The target is a bacterial metal-binding protein of the YecH family, and the sequence used here may represent just one domain of it. The binder is an antibody Fv.

Target sequence: MSEDNKQIHGHAVMDMMIAADKPYSRETLRAEIIQRYGEDARFYTCSASDLDADELIDFLEAHGKFAGADSSFRVDPSKRCADDE

Starting binder: VH: EVQLQESGPSLVKPSQTLSLTCSVTGDSVTSGDWSWIRKFPGNKLEYMGYIFSDGSILYHPSLKSRISITRDTSKNQYYLQLNSVTTEDTATYYCARLDYPYWGQGTSVTVSS VL: DIVLTQSPATLSVTPGDSVSLSCRASQSVLRELHWYQQKSHESPRLLIKYVSESVSGIPSRFSGSGSGTDFTLSINSVETEDFGMYFCQQALDLPMTFGGGTKLEIK

The predicted pose of the binder on its target:
């Protein structure tokens, strides 16, 4: 049972991707997020909350956090900090 | 520069609703993430809840049944309502921005008969 | 909730001393650990973000270190304006939580 209102900052997912040091597709990223945090995990960011894994991935992509092709991308470590904007 | 100012009553009777206003200047209430925080006697600080720039809202689980946070973009304000207060809700209440944490100066609220 | 335990509760020093304040988390908070200062009759002020990152307008005598569950705020050569309360705060998991604080006071 997930805890109501418990939400994990999206930086945790970016750090997970950086530490893994490998390219991702959307499908492999979703799978690793679910494996690490559970299917019911919720995330928050600098502008949004209550995101599921798919919504978090959409948010990170829309904010330019990924580099590479749609099927083979990584996090740009220089863009980890949302308050640099 | 962003400035925040709390306003509202300093004395509320038990079982009533505490209502506070945070007035924001120097930034739009829709361009940041905002919170209400309280400091109890004894220096314990507690985040009460958050309203994010996209309008989503999250409350501390212990307050979820009696708290409401809302915003009014035309007035550039956001609000706290805390229902059914008890003396345990006596605290200094702050409004604050999350990611560049500007804080209001705080407002002292006493819950007493 | 993630509990942050700060020690010591009170630290009495003479201006010019260098000090370290401890914050321990009940579970890893990664790098989502921030430090605040609150002087008497003032609102909290951010001193250090993300464990060790500097904040504009904060004197360089303030620095942070640590990782995971153990974090330290260091003040090199304490000045008279530094006396007050210091809080660590985690922002990995909601609800965000504060430590109980360390009071830095004149000896």
């Amino acid at each position: 049972m997930s805890e109501d209102n418990k939400q994990i900052h999206g930086h945790a997912v970016m750090d997970m991707m950086i530490a893994a040091d490998k390219p991702y597709s959307r499908e492999t990223l979703r799978a690793e997020i679910i494996q690490r945090y559970g299917e019911d995990a919720r995330f928050y960011t600098c502008s949004a909350s209550d995101l599921d894994a798919d919504e978090l991935i959409d948010f990170l992509e829309a904010h330019g956090k990924f580099a590479g092709a749609d099927s083979s991308f990584r996090v740009d470590p220089s863009k980890r900090c949302a308050d640099d904007e | 520069e962003v400035q925040l100012q709390e306003s509202g009553p300093s004395l509320v009777k038990p079982s009533q609703t505490l209502s506070l206003t945070c007035s924001v200047t120097g930034d739009s209430v829709t361009s940041g993430d905002w919170s209400w925080i309280r400091k109890f006697p004894g220096n314990k600080l507690e985040y009460m809840g958050y309203i994010f720039s996209d309008g989503s809202i999250l409350y501390h689980p212990s307050l979820k049944s009696r708290i409401s946070i809302t915003r009014d973009t035309s007035k550039n304000q956001y609000y706290l309502q805390l229902n059914s207060v008890t003396t345990e809700d006596t605290a200094t209440y702050y409004c604050a921005r999350l990611d560049y944490p500007y804080w209001g100066q705080g407002t002292s609220v006493t819950v007493s008969s | 909730d993630i509990v942050l335990t700060q020690s010591p509760a009170t630290l009495s020093v003479t201006p010019g001393d260098s000090v370290s304040l401890s914050c321990r988390a009940s579970q890893s908070v990664l790098r989502e650990l921030h430090w605040y200062q609150q002087k008497s009759h003032e609102s909290p002020r951010l001193l250090i973000k993300y464990v060790s990152e500097s904040v504009s307008g904060i004197p360089s005598r303030f620095s942070g270190s640590g990782s995971g569950t153990d974090f330290t705020l260091s003040i090199n050569s304490v000045e008279t304006e530094d006396f007050g309360m210091y809080f660590c705060q985690q922002a990995l998991d909601l609800p965000m939580t504060f430590g109980g604080g360390t009071k830095l006071e004149i000896k």

The site brings together a strand at Q7–H9, the helix carrying H11 and A12, a second strand at Y44 with its following loop, and R80 near the C-terminus. Target residues have no prefix, while H: and L: mark the binder's heavy and light chains. Numbering runs sequentially along each chain and follows no antibody scheme.

All structures and binding effects here are computed, and none has been tested by experiment. Each round mutates the template, meaning the best design so far. The first template is the starting Fv, which has no reliably modeled position on the target.

## Round 1: L:L30F

If you make L:L30F, predicted binding goes down. The mutation replaces a CDR-L1 leucine with a larger aromatic residue. Neither version docks convincingly, so there are no contacts to explain the loss. The template keeps its leucine.

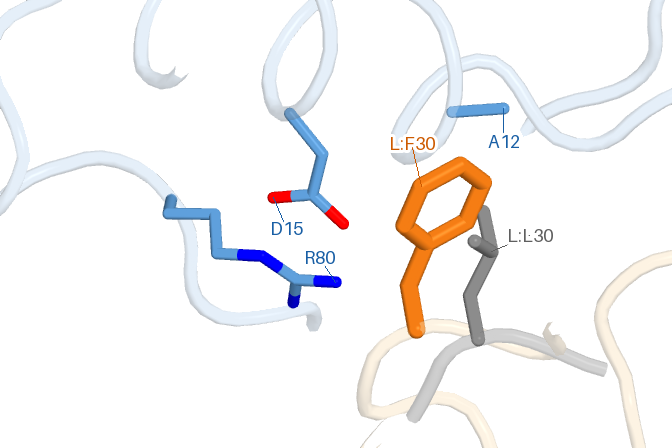
L:L30F is shown with target residues A12, D15 and R80, with the old side chain in gray, the new one in orange and the target's residues in blue. The close-ups each come from a single predicted structure, whose polar contacts are dashed; the description keeps to bonds found in a majority of the models.

## Round 2: L:A91S

Compared with the template, L:A91S produces tighter predicted binding. The Fv now takes a definite position, with the backbone of this CDR-L3 residue hydrogen bonding to Y44. Because the bond does not use the new hydroxyl, it leaves serine's advantage over alanine unexplained. This design becomes the template.

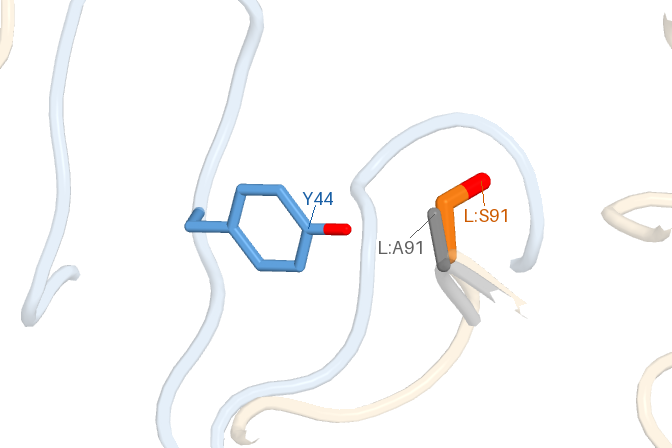
L:A91S is shown with target residue Y44.

## Round 3: H:F52Y

Following H:F52Y, the target is expected to be bound far less well. In CDR-H2, H:F52 lies against Y44, S47, A48 and S49, whereas the tyrosine variant has no dependable binding mode. Tyrosine adds only a hydroxyl, which suggests a close fit with little room for an extra polar group. Phenylalanine stays.

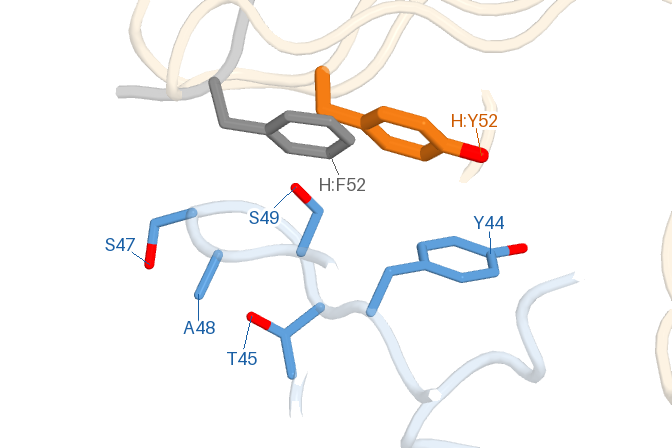
H:F52Y is shown with target residues Y44, T45, S47, A48 and S49.

## Round 4: H:D54T

For H:D54T, the computed verdict is a loss. H:D54, also in CDR-H2, rests on A48 and forms a backbone-to-backbone hydrogen bond with S47. With threonine, the placement of the Fv becomes uncertain. Threonine branches at its β-carbon and may resist the loop shape that this bond requires. The mutation is dropped.

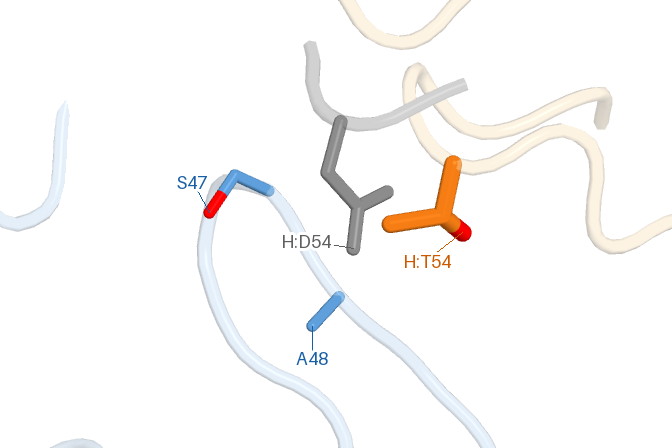
H:D54T is shown with target residues S47 and A48.

## Round 5: H:D54N and L:D93I

If you make H:D54N and L:D93I together, predicted binding rises sharply. Asparagine, close to aspartate in shape, preserves the backbone bond with S47 and the packing on A48. In CDR-L3, isoleucine still touches K6 but gives up the aspartate's salt bridge to it.

The contacts alone do not account for the gain. Each mutation removes a negative charge, which may help against a target that is acidic overall, but their contributions cannot be separated. Both enter the template.

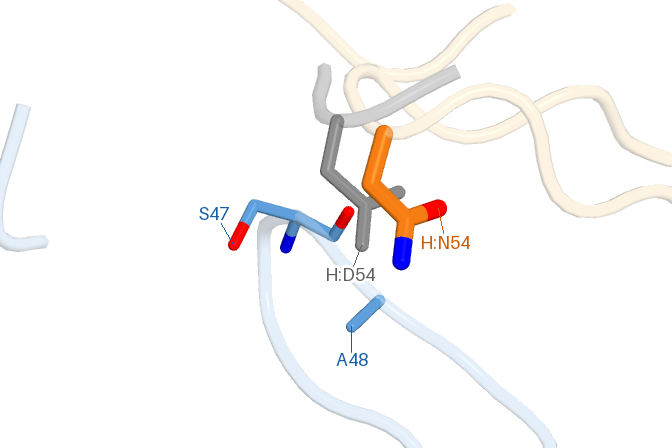
H:D54N is shown with target residues S47 and A48.

## Round 6: H:S56N

H:S56N produces predicted binding about equivalent to the template's. At this CDR-H2 position, serine and asparagine each hydrogen bond to S49, including its backbone, so the amide appears able to stand in for the hydroxyl. Elsewhere, H:D33 and H:D99 lose contact with C46. The template is unchanged.

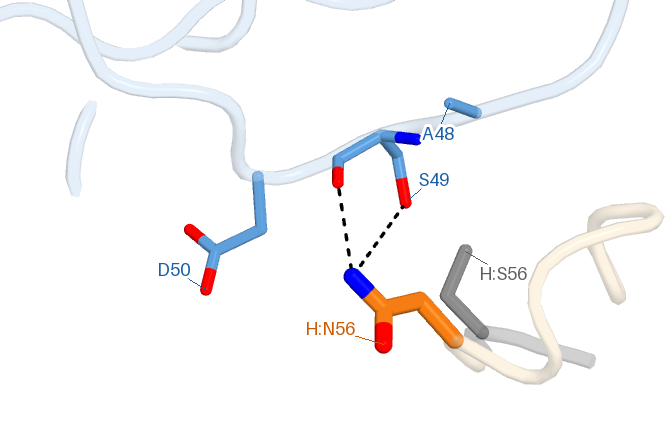
H:S56N is shown with target residues A48, S49 and D50.

## Round 7: H:F52I and L:R31G

Following H:F52I and L:R31G, modeled binding is far weaker, and the Fv has no clear placement. Isoleucine replaces the flat ring that meets Y44 and S47–S49, while glycine removes a CDR-L1 side chain that only grazes R80. The ring's broader contact makes its removal the likelier cause, although glycine could also loosen its own loop. Neither is kept.

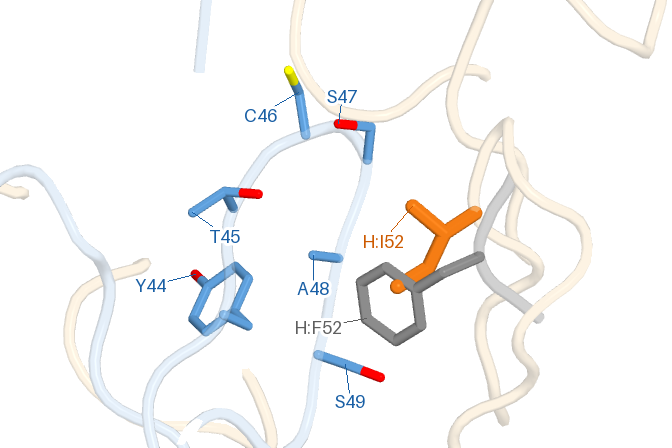
H:F52I is shown with target residues Y44, T45, C46, S47, A48 and S49.

## Round 8: L:L92V

L:L92V registers as a loss in predicted binding. Both leucine and valine make the backbone-to-backbone hydrogen bond from CDR-L3 to H9, so the contacts offer no explanation. Preserving a main-chain bond does not guarantee that side chains are interchangeable. Leucine remains.

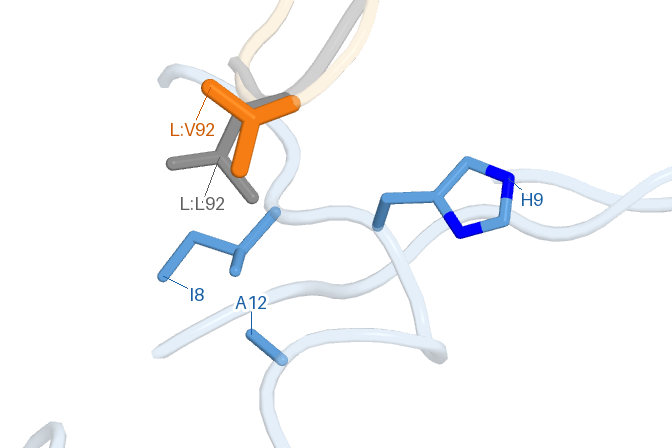
L:L92V is shown with target residues I8, H9 and A12.

## Round 9: H:L58F

If you make H:L58F, expected binding stays roughly where it is. The CDR-H2 leucine touches Q7 and S49, while phenylalanine keeps Q7 and exchanges S49 for N5. H:D33 also loses its contact with C46. The position seems to have room for a larger hydrophobic group without rewarding it, and the template stands.

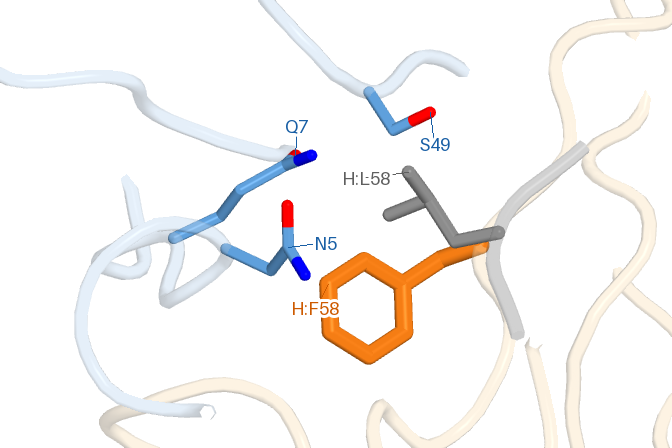
H:L58F is shown with target residues N5, Q7 and S49.

## Round 10: H:S56R and L:L94R

Compared with the template, H:S56R with L:L94R produces much looser predicted binding. H:R56 trades serine's hydrogen bonds to S49 for packing and a salt bridge with D50, but comes near the positive charge of R42. In CDR-L3, L:R94 retains leucine's backbone bond to Q7 and its packing on Q7 and Y44, and adds hydrogen bonds to Q7 and S49.

The Fv also shifts on the target. H:F52 leaves Y44 and S47 for Q7, H:D33 moves from C46 to S49, and H:L58 reaches N5. The new polar contacts probably fail to repay this displacement, though neither arginine can be blamed alone. Both are discarded.

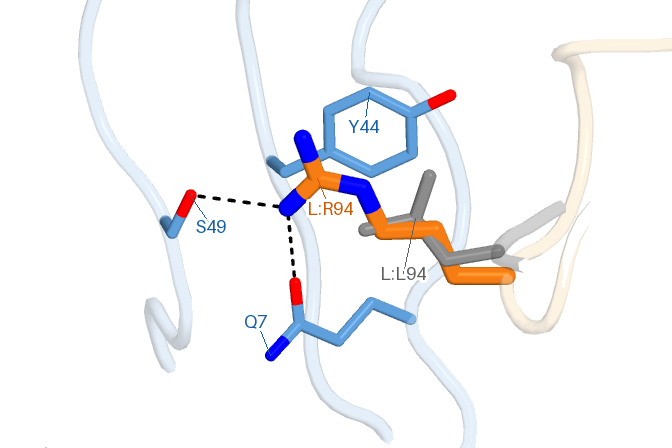
L:L94R is shown with target residues Q7, Y44 and S49.

## Round 11: H:R97N

Following H:R97N, the target is predicted to be bound about as well as before. Neither residue at this position, at the base of CDR-H3, makes a lasting contact with the target, which fits the neutral result. Nearby H:D99 loses its contact with C46 at little apparent cost. The template retains arginine.

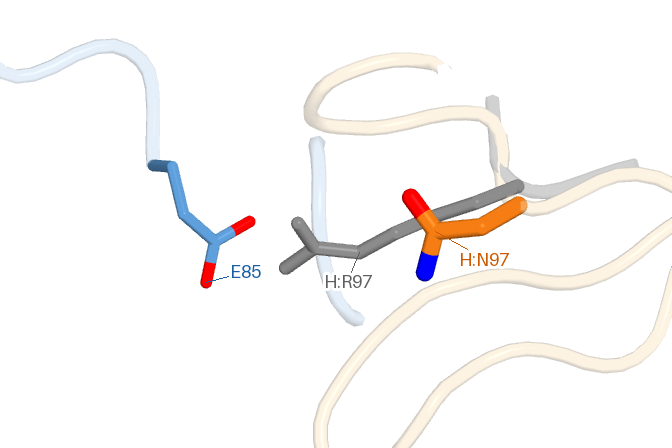
H:R97N is shown with target residue E85.

## Round 12: H:S56T and L:L92Q

The computed verdict on H:S56T with L:L92Q is a loss. Threonine merely brushes S49, without the hydrogen bonds that serine and asparagine make, perhaps because its methyl group turns the hydroxyl away. Glutamine maintains the backbone bond with H9. The missing bonds are a plausible cause, but round 8 shows that L:92 can matter even with its bond intact. Neither mutation carries forward.

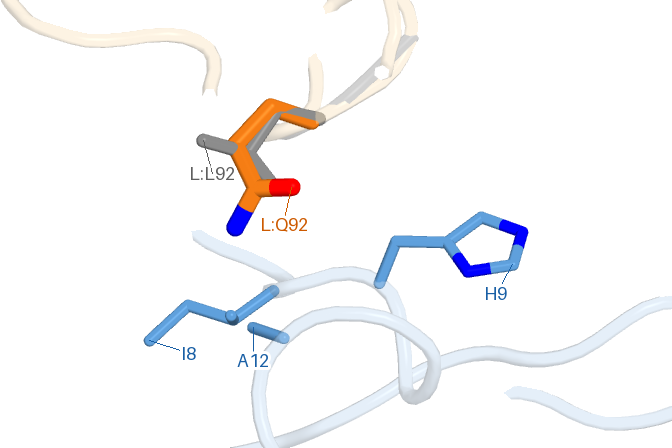
L:L92Q is shown with target residues I8, H9 and A12.

## Round 13: L:S91R

If you make L:S91R, predicted binding holds about steady. Arginine makes the same backbone hydrogen bond to Y44 as serine and adds no other contact. Tolerance of so different a side chain is consistent with an interaction made through the main chain, though it does not explain why alanine fares worse. Serine stays.

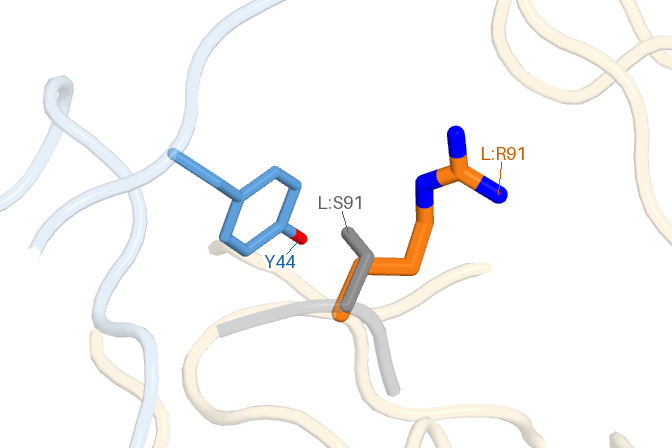
L:S91R is shown with target residue Y44.

## Round 14: L:E32R and L:S91T

Relative to the template, L:E32R with L:S91T gives far weaker modeled binding and no trustworthy docking. In CDR-L1, L:E32 packs against and hydrogen bonds to H11, and forms a salt bridge with R80. Arginine would turn that attraction into repulsion, a likely source of the loss. Threonine may also disturb the backbone bond from L:91 to Y44. Both are rejected.

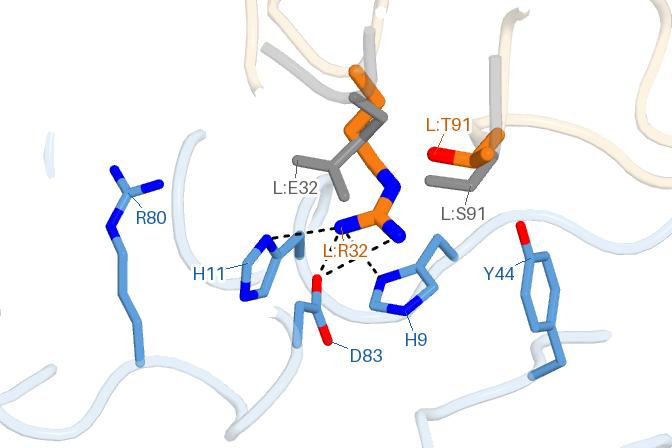
L:E32R and L:S91T are shown with target residues H9, H11, Y44, R80 and D83.

## Round 15: H:D33S and H:S56N

Following H:D33S and H:S56N, the target is expected to be bound better. In CDR-H1, aspartate simply rests against C46, whereas serine hydrogen bonds to its backbone. H:N56 preserves the bonds to S49, and L:R31 now packs against R80.

H:S56N alone is neutral on this same template in round 6, so the gain points to H:D33S, at least alongside the asparagine. A small neutral hydroxyl probably suits this stretch of backbone better than a carboxylate with no charged partner. Both mutations join the template.

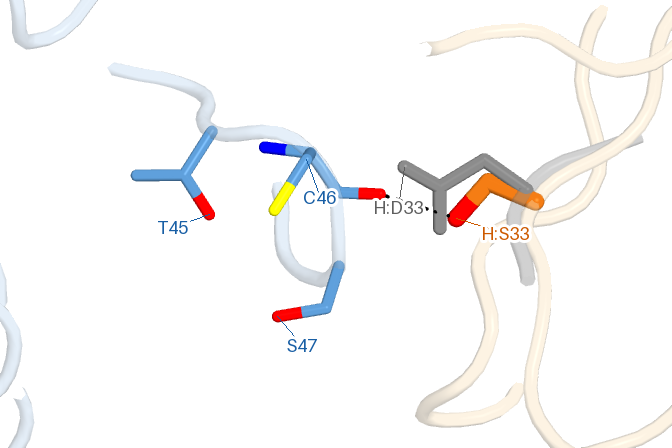
H:D33S is shown with target residues T45, C46 and S47.

## Round 16: L:L92F and L:I93D

L:L92F with L:I93D comes out as a predicted loss. Phenylalanine keeps the backbone bond with H9 and adds packing on I8 and A12. L:I93 makes only glancing contact with Q7 and I8 in this template, while aspartate packs on K6, restores the salt bridge and hydrogen bonds to the Q7 backbone.

The richer contacts do not explain the decline. The returning negative charge or the ring's bulk may carry a cost, but the pair cannot show which. The template is retained.

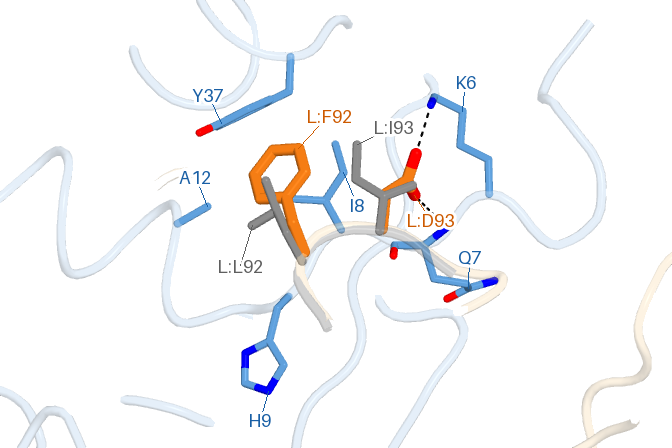
L:L92F and L:I93D are shown with target residues K6, Q7, I8, H9, A12 and Y37.

## Round 17: H:F52I and L:L94N

If you make H:F52I and L:L94N, predicted binding falls steeply, and the Fv no longer settles in a reliable position. Both original residues pack against Y44, and L:L94 also holds Q7 through packing and a backbone bond. Changing both may strip Y44 of hydrophobic cover from two sides. The result echoes round 7, but again H:F52I has a companion that could share the blame. Neither is adopted.

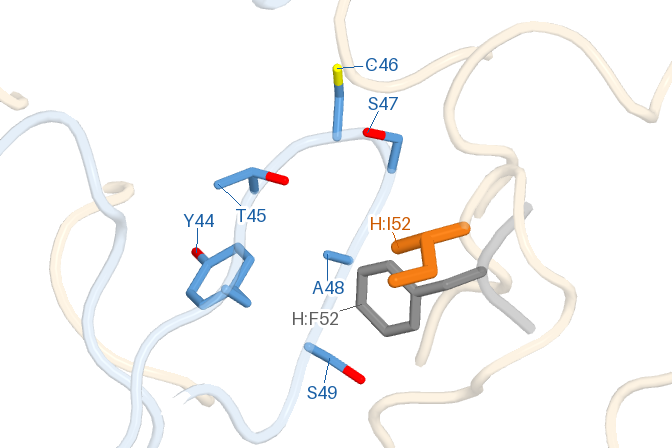
H:F52I is shown with target residues Y44, T45, C46, S47, A48 and S49.

## Round 18: H:F52L and H:L58V

Against the template, H:F52L with H:L58V produces looser predicted binding. H:L52 still covers S47, A48 and S49 but misses Y44, and H:V58 only skims Q7 and S49, where leucine packs. H:S53 also loses its packing on S47. Two smaller side chains appear to leave the interface underfilled, in unknown shares. Neither is kept.

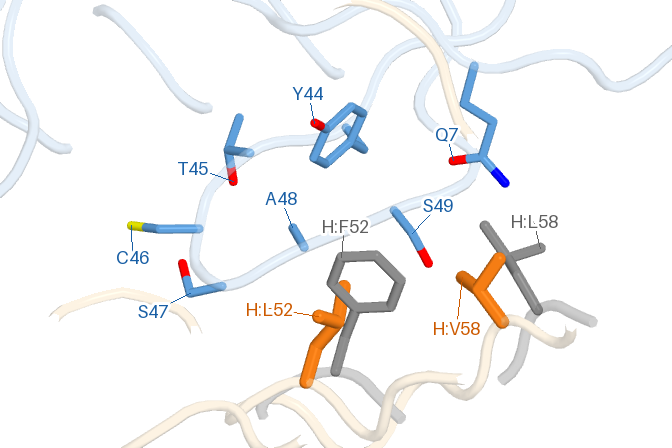
H:F52L and H:L58V are shown with target residues Q7, Y44, T45, C46, S47, A48 and S49.

## What the target asks of a binder

The best design is the template from round 15, carrying H:D33S, H:D54N, H:S56N, L:A91S and L:D93I. It has a confidently modeled interface and is predicted to bind far better than the starting Fv.

Final binder: VH: EVQLQESGPSLVKPSQTLSLTCSVTGDSVTSGSWSWIRKFPGNKLEYMGYIFSNGNILYHPSLKSRISITRDTSKNQYYLQLNSVTTEDTATYYCARLDYPYWGQGTSVTVSS VL: DIVLTQSPATLSVTPGDSVSLSCRASQSVLRELHWYQQKSHESPRLLIKYVSESVSGIPSRFSGSGSGTDFTLSINSVETEDFGMYFCQQSLILPMTFGGGTKLEIK

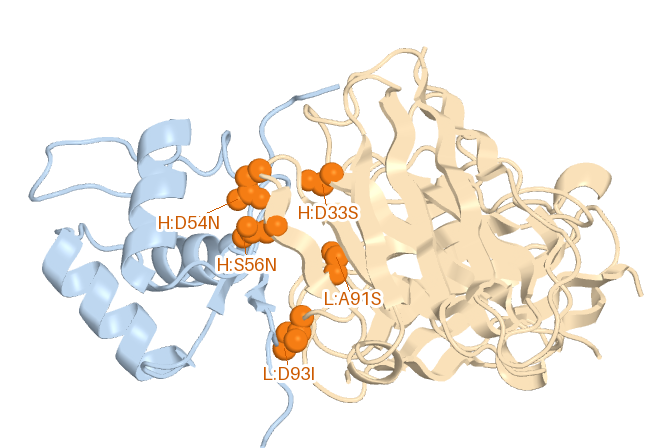
The whole final complex is shown with the target in pale blue, the binder in pale orange and the side chains that differ from the start as orange spheres.

Along the target's C46–S49 loop, the predictions favor compact, neutral hydrogen-bonding residues: serine at H:33 and H:53, asparagine at H:54, and serine or asparagine at H:56. They favor phenylalanine at H:52, spanning that loop and Y44, with leucine or phenylalanine at H:58 beside Q7.

On the light chain, backbone bonds from L:91, L:92 and L:94 engage Y44, H9 and Q7. The models prefer serine or arginine at L:91 and leucine at the other two, with isoleucine at L:93 in the best combination. Glutamate at L:32 complements H11 and R80, while L:L30, L:Y50 and L:M96 add packing on A12, H11 and Y44, respectively.

The predictions argue against tyrosine at H:52, threonine at H:54, valine at L:92 and phenylalanine at L:30. On evidence from paired mutations only, they also disfavor aliphatic residues at H:52, threonine or arginine at H:56, polar replacements at L:94 and charge reversal at L:32. Extra salt bridges are no assurance of a predicted gain here, and the favored designs keep Y44 well packed and the backbone hydrogen bonds intact.